User: The target is a SpoIIAA-like protein from Maricaulis.

Target sequence: MSDDFAYTLSMVSNERVLSIQLHGGCHLEATLVSLRTLAETLSNNPIEGLLMDYNKYELTFEMDDFSKVADVYCTEFPDRFPVAFVYKESQVGRAIYMTRRLEETGRPSRAFETSDMALAWLETQLVPRALPPAGGAGQPNDSLGSAG

Starting nanobody, numbered sequentially: QVQLVESGGGSVQAGGSLRLSCAASGTDRPLQYMGWFRQAPGKEREGVAALNTRDGSTYYADSVKGRFTVSLDNAKNTVYLQMNSLKPEDTALYYCAASVHNLDDALNPFLYAYWGQGTQVTVSA

Co-folded model of the target and the binder:
């Protein structure tokens, strides 16, 4: 019985940012499998940044094992890919650890208390687009700087 | 490791019907969403129809509501797209896609990790 662990995926920032809301909790191995599957979504789609929202996630494994989670981010996700984390107060140590590990590999990373703040920061990290593609593709995000 | 194999494409006159099938295999985890997407030449890939395999909810693009029906055979991990009252504008390469994650927009192709190779549907006037 899977007790409410789930990733909920959405696109935000004019289809440029993948937003992931994590629910419930799970053991390390299930977390690693889910992240590797997420890496496939990132590889197969033109995603420019990632928002990982841990606010509803119940952490169930030790800090030392968390380095294996960081390894997936740092080796299997796109290079130079900004990642924002949303965390509970009880997760501050893990958030600091993750952002430091990502920065060491050239991936800009910051941690925030709210998704609105995380998204605002991510939007500062996106490369400006020249023009929308012909045929009615999405518009550039004109609301840069709207913080929560 | 996940493989999606589409079948059922072909040519038909306007007003006709086709049924597409997509069999999923090689899954280590249950699929949570399966859907159909299409791409016409010179156009972006767009969502056509999708379903949530856990609760059976279905989602349809406005352009196909009332004409297309998506359904699932859970025992075979196979999703079907019944396409009725076909129009020339339905001509496209149709893809099956699947996700092991929950999605807030089942018709957004950017949220899907796994894709089939596509099957051509051609509707002549």
């Amino acid at each position: 019985m899977s007790d409410d662990f789930a990733y909920t995926l959405s696109m935000v920032s004019n289809e440029r940012v993948l937003s992931i809301q994590l629910h419930g909790g799970c053991h390390l191995e299930a977390t690693l499998v889910s992240l590797r599957t997420l890496a496939e979504t990132l590889s197969n789609n033109p995603i420019e940044g990632l928002l990982m929202d841990y606010n509803k996630y119940e952490l169930t494994f030790e800090m030392d094992d968390f380095s294996k989670v960081a390894d997936v981010y740092c080796t299997e996700f796109p290079d130079r890919f900004p990642v924002a984390f949303v965390y509970k107060e009880s997760q501050v140590g893990r958030a600091i650890y993750m952002t430091r590990r990502l920065e060491e590999t050239g991936r800009p990373s910051r941690a925030f208390e709210t998704s609105d703040m995380a998204l605002a920061w991510l939007e500062t990290q996106l490369v400006p687009r020249a023009l929308p593609p012909a045929g009615g593709a999405g518009q550039p995000n004109d609301s840069l700087g709207s913080a929560g | 490791q996940v493989q999606l194999v589409e079948s059922g494409g072909g040519s038909v006159q306007a007003g006709g019907s086709l049924r597409l099938s997509c069999a999923a295999s090689g899954t280590d985890r249950p699929l949570q969403y399966m859907g159909w997407f299409r791409q016409a030449p010179g156009k972006e890939r767009e969502g056509v129809a999708a379903l949530n395999t856990r609760d059976g909810s279905t989602y349809y693009a406005d352009s196909v509501k009332g004409r297309f029906t998506v359904s699932l055979d859970n025992a075979k991990n196979t999703v079907y797209l019944q396409m009725n009252s076909l129009k020339p504008e339905d001509t496209a390469l149709y893809y099956c896609a699947a996700s092991v994650h929950n999605l807030d927009d089942a018709l957004n192709p950017f949220l899907y990790a796994y894709w089939g190779q596509g099957t051509q549907v051609t509707v002549s006037a």

Advisor: All structures and outcomes here are model predictions, untested by experiment.

User: What does Leu103Pro + Phe110Leu do in the nanobody's CDR3? Leu103 touches target Leu9, while Phe110 contacts target Met11, Glu15, Asn45 and Pro46.

Advisor: The variant is predicted to bind worse, so the starting design remains the incumbent. No reliable pose emerges. Proline may distort the stretch that pairs with the target's strand.

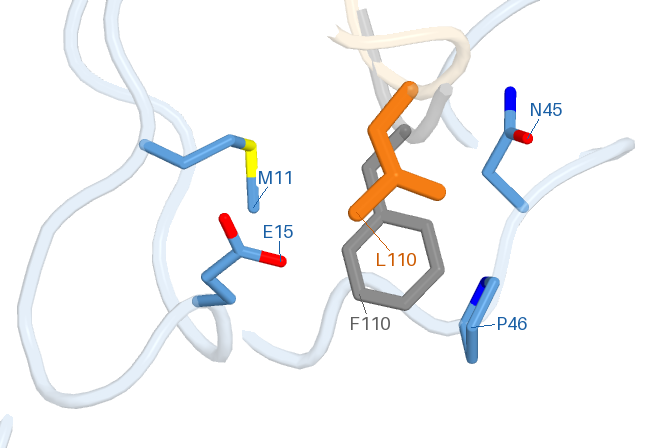
Phe110Leu near target Met11, Glu15, Asn45 and Pro46, with the old side chain gray, the new orange and the target blue. Dashes in these pictures mark polar contacts in a single prediction; some don't hold up in repeat predictions, and the text doesn't count them.

User: And His101Glu + Ala113Tyr? His101 rests against target Tyr7, Leu9, Thr37 and Leu38; Ala113 meets target Glu40, Thr41 and Asn44.

Advisor: By the model, it is far less likely to bind, and its placement is uncertain. Burying a charge among largely hydrophobic neighbors could be costly, as could tyrosine's bulk.

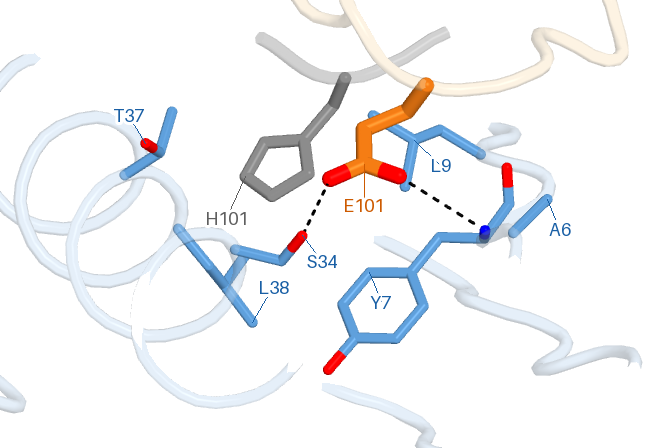
His101Glu with target Tyr7, Leu9, Thr37 and Leu38.

User: What about Asp104Ile + Phe110Asp? Asp104 touches target Ser10 and pairs backbones with Leu9, while Phe110 lies against target Met11 and Glu15.

Advisor: Predicted binding is much worse, with no dependable pose. Asp110 might repel target Glu15, though Ile104 could share the blame.

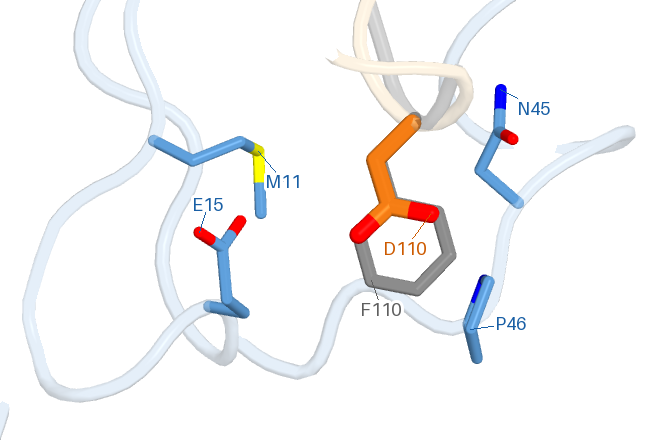
Phe110Asp overlaid on the incumbent's pose, near target Met11 and Glu15.

User: How does Tyr112Arg + Tyr114Leu fare? Tyr112's backbone hydrogen-bonds to target Asn45; Tyr114 touches target Thr37 and hydrogen-bonds to Glu40.

Advisor: The pair is predicted to impair binding severely. The geometry is unresolved, but leucine's side chain cannot supply that bond to Glu40.

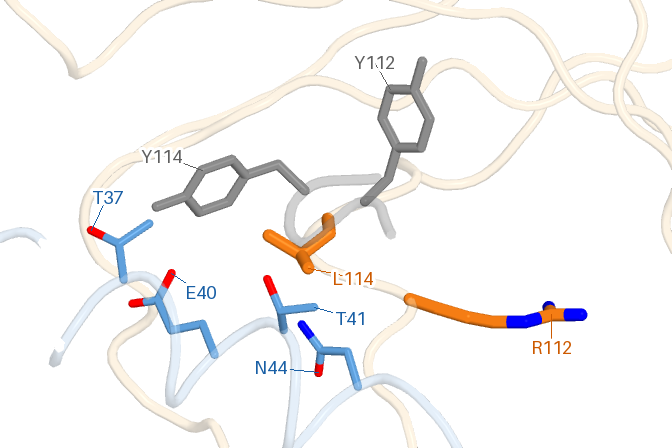
Tyr112Arg + Tyr114Leu overlaid on the incumbent's pose, with target Thr37, Glu40, Thr41 and Asn44.

User: Consider Leu103Gly + Tyr112Val. Leu103 leans on target Leu9, and Tyr112 reaches target Asn45 only through its backbone.

Advisor: Binding becomes far less likely, by the model, which cannot settle on a pose. Glycine removes a hydrophobic side chain and may loosen the loop.

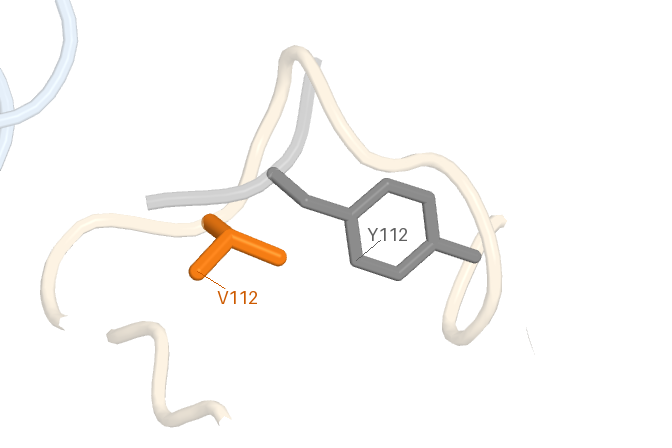
Tyr112Val, with no target residue close enough to draw.

User: What of Asn102Ala + Tyr114Arg? Asn102 pairs backbones with target Tyr7 and Leu9 and hydrogen-bonds to Thr8; Tyr114 contacts target Thr37 and Glu40.

Advisor: This variant is predicted to bind worse and cannot be placed reliably. Alanine can still pair backbones, so asparagine's polar side chain or tyrosine's ring may be what is missing.

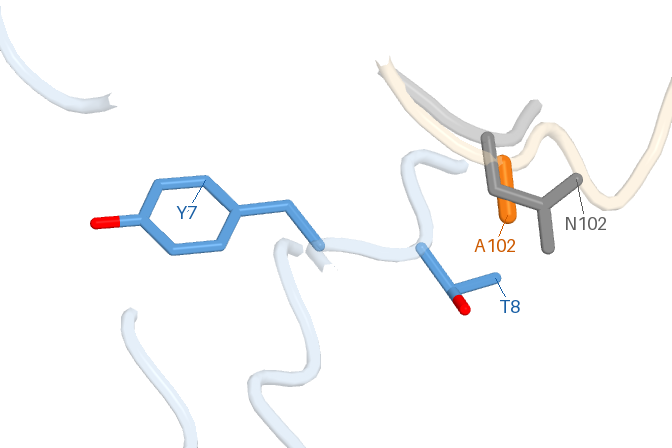
Asn102Ala beside target Tyr7 and Thr8.

User: And Asp104Gln + Tyr112Lys? Asp104 adjoins target Leu9 and Ser10, and Tyr112 has its backbone bond to target Asn45.

Advisor: The model predicts much worse binding, without a trustworthy pose. The contacts don't explain it, though every variant replacing Tyr112 has suffered, so its ring might support the loop.

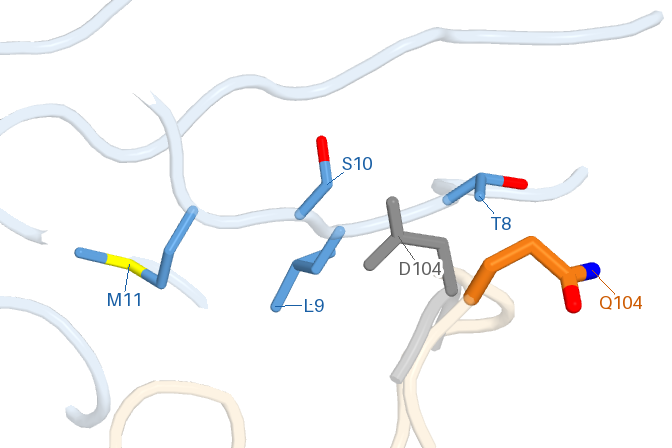
Asp104Gln overlaid on the incumbent's pose, along target Thr8, Leu9, Ser10 and Met11.

User: What happens with His101Phe + Asp104Glu? His101 sits among target Tyr7, Leu9, Thr37 and Leu38, and Asp104 beside target Leu9 and Ser10.

Advisor: It is predicted to improve binding and becomes the incumbent, with both substitutions carried forward. Phe101 keeps histidine's contacts and adds target Ser34; Glu104 keeps the backbone pairing and adds target Thr8. Tyr112 loses its bond to target Asn45, and Ala113 its contact with target Glu40. A larger nonpolar ring plausibly suits the hydrophobic patch between strand and helix, but neither substitution is isolated.

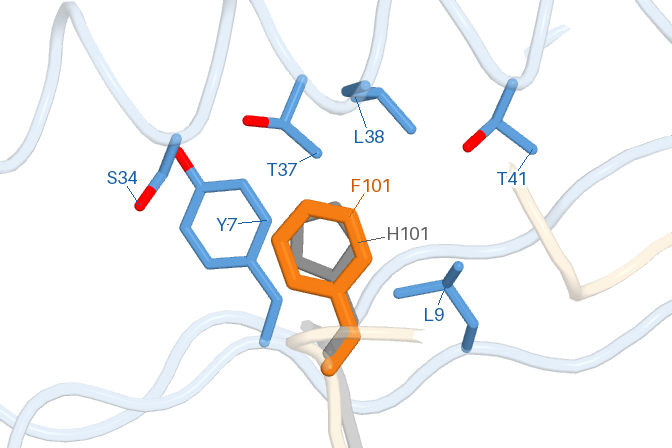
His101Phe among target Tyr7, Leu9, Ser34, Thr37 and Leu38.

User: From there, what about Phe101Met + Phe110Asn? Phe101 occupies that patch, while Phe110 contacts target Met11, Glu15, Asn45 and Pro46.

Advisor: Against the new incumbent, it is predicted to bind far worse. Met101 loses target Ser34 and Leu38, and Asn110 loses target Glu15 while retaining the backbone bond to Asn45. Flexible methionine may fill the patch less well than a ring.

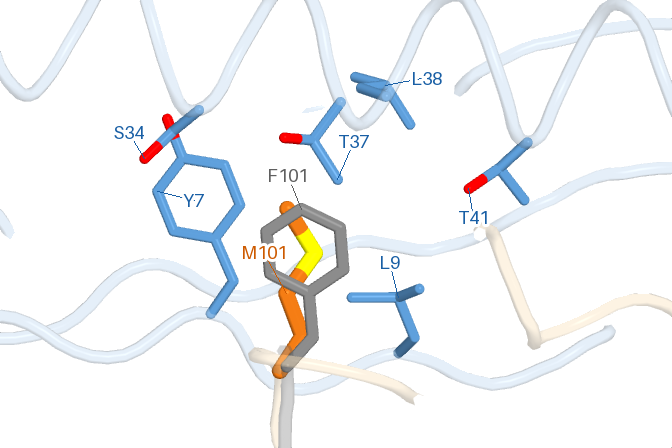
Phe101Met with target Tyr7, Leu9, Ser34, Thr37 and Leu38.

User: And Phe101Met + Asn102Tyr? Phe101 spans the target's strand and helix, and Asn102 bonds to target Tyr7, Thr8 and Leu9.

Advisor: The predicted likelihood of binding drops sharply, and no clear pose forms. Besides the lost ring at 101, bulky tyrosine may be unable to reproduce the bond to Thr8.

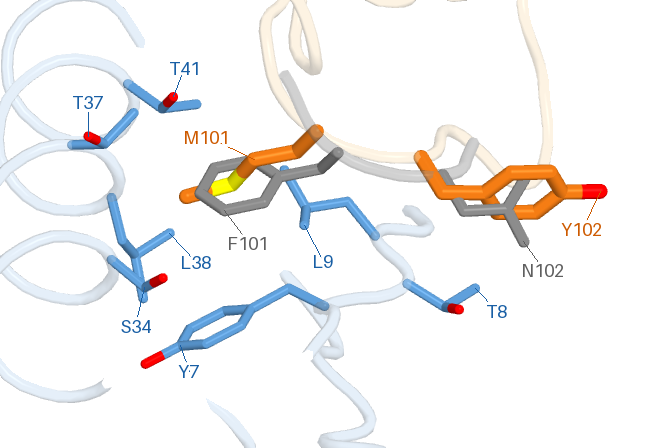
Phe101Met + Asn102Tyr near target Tyr7, Thr8, Leu9 and Leu38.

User: How about Phe101Pro + Phe110Gly? One ring touches target Leu9 and Leu38, the other target Met11 and Pro46.

Advisor: This is predicted to impair binding greatly, leaving the arrangement uncertain. Both sites probably lose packing, and proline may strain the neighboring strand pairing.

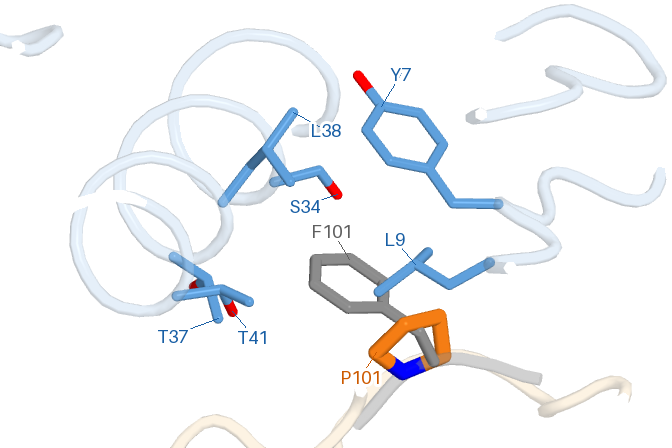
Phe101Pro overlaid on the incumbent's pose, near target Tyr7, Leu9 and Leu38.

User: What does Leu111Ile + Tyr114Phe do? Leu111 covers target Leu9, Ser10 and Met11; Tyr114 touches target Thr37 and hydrogen-bonds to Glu40.

Advisor: Conservative as it looks, the variant is far less likely to bind, by the model. Ile111 retains only Met11, and Phe114 merely grazes Thr37 and Glu40. The nanobody shifts, and its CDR1 Arg29 loses a hydrogen bond to target Ser34. Leucine's shape, tyrosine's hydroxyl or both seem to matter.

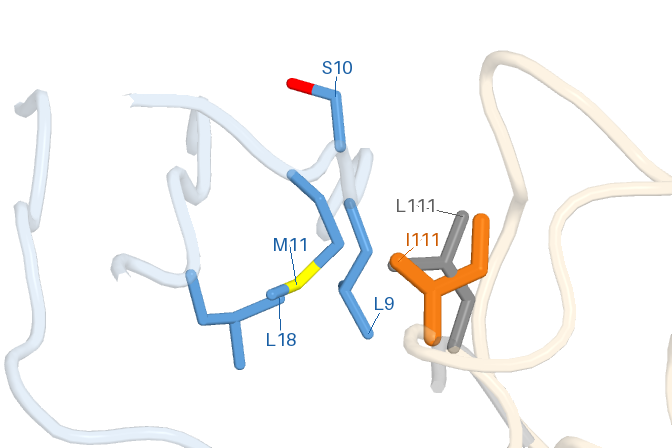
Leu111Ile beside target Leu9, Ser10, Met11 and Leu18.

User: And Phe110Thr + Leu111Tyr? Both existing side chains touch target Met11, with Leu111 also against Leu9 and Ser10.

Advisor: Much worse binding is predicted, with no convincing pose. Threonine may be too short to cover Met11, or tyrosine too large for leucine's place.

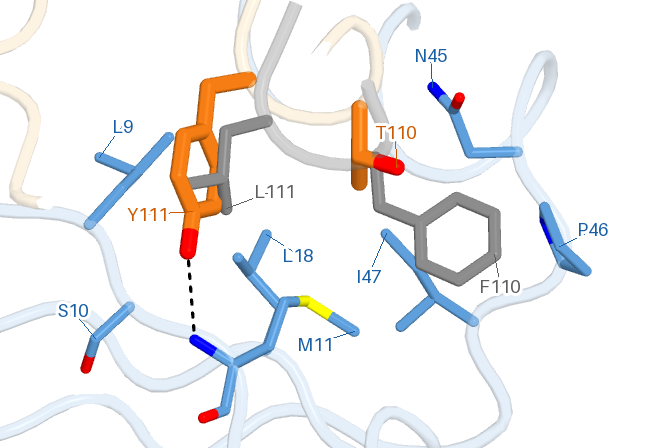
Phe110Thr + Leu111Tyr near target Leu9, Met11, Asn45 and Pro46.

User: What about Phe101Met + Ala113Pro? Phe101 fills its hydrophobic patch, and Ala113 touches target Thr41.

Advisor: By the model, binding is much less likely and the pose unsettled. All the Met101 variants fare badly, which casts suspicion on methionine, though each carries another substitution.

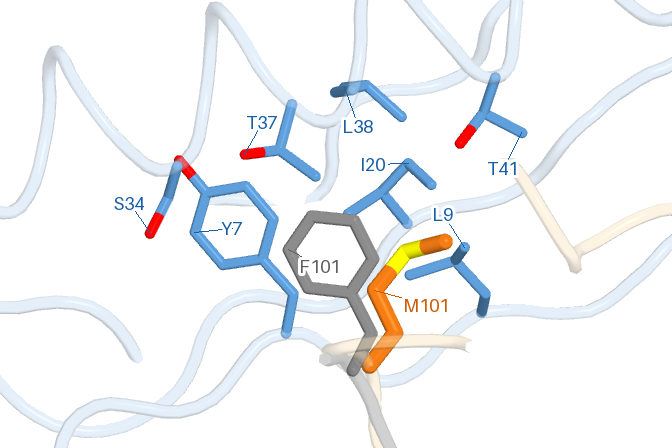
Phe101Met overlaid on the incumbent's pose, near target Tyr7, Leu9, Thr37 and Leu38.

User: How does Asn102Thr + Leu103Phe compare? Asn102 bonds along target Tyr7, Thr8 and Leu9, and Leu103 rests on Leu9.

Advisor: It is predicted to bind far worse, and its position is unclear. Branching at 102 or added bulk at 103 might disturb the fit along the strand.

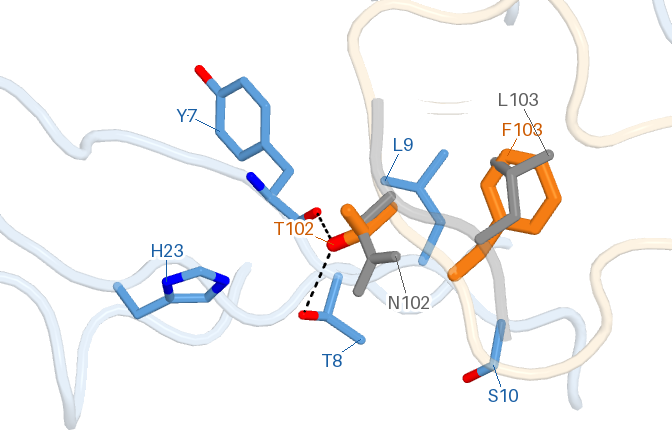
Asn102Thr + Leu103Phe along target Tyr7, Thr8, Leu9 and Ser10.

User: And Glu104Asp + Phe110Lys? Glu104 touches target Thr8 and Ser10 and pairs with Leu9; Phe110 contacts target Met11, Glu15, Asn45 and Pro46.

Advisor: This variant is predicted to bind better and becomes the incumbent. The restored Asp104 gives up Thr8 but keeps its other contacts. Lys110 no longer lies against Pro46, yet keeps Met11 and the backbone bond to Asn45, and gains a hydrogen bond to Glu15's backbone. Its long chain and terminal amine may combine packing and bonding in a way the shorter replacements cannot, though the reversion could also contribute.

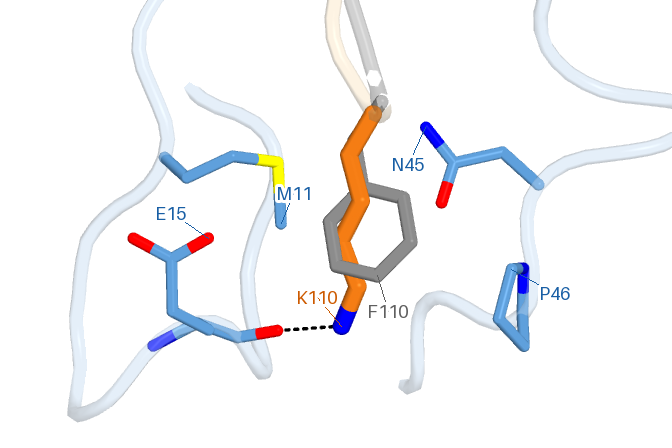
Phe110Lys with target Met11, Glu15, Asn45 and Pro46.

User: Which design is best overall, and what does this target want?

Advisor: The best is that incumbent, carrying His101Phe + Phe110Lys. It is predicted to bind far better than the start, with moderate confidence in the interface.

Final sequence: QVQLVESGGGSVQAGGSLRLSCAASGTDRPLQYMGWFRQAPGKEREGVAALNTRDGSTYYADSVKGRFTVSLDNAKNTVYLQMNSLKPEDTALYYCAASVFNLDDALNPKLYAYWGQGTQVTVSA

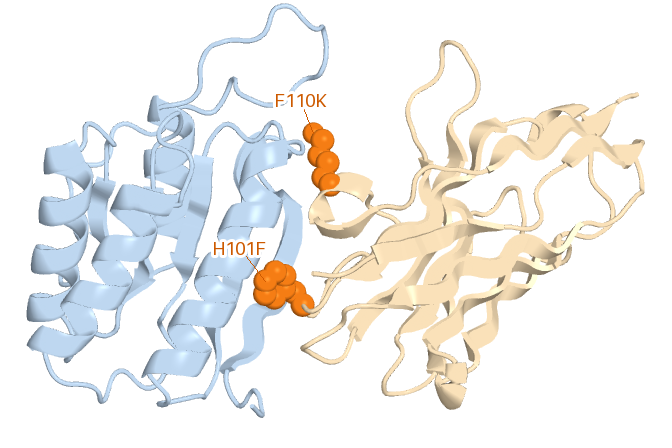
The final complex, target pale blue and nanobody pale orange, with side chains that differ from the start as orange spheres.

The predictions favor a CDR3 that pairs with the target's strand at Tyr7 and Leu9 through Asn102 and an acidic residue at 104. They favor a hydrophobic ring at 101 against target Tyr7, Leu9, Thr37 and Leu38, leucines at 103 and 111 against target Leu9, and lysine at 110, reaching across target Met11 to Glu15's backbone. Small Ala113 and Tyr114 sit against the target's helix, and Tyr112 appears worth keeping.

They disfavor glutamate, methionine or proline at 101, short or acidic side chains at 110, and proline or glycine within this loop. Since substitutions come in pairs, each single-position preference remains an inference.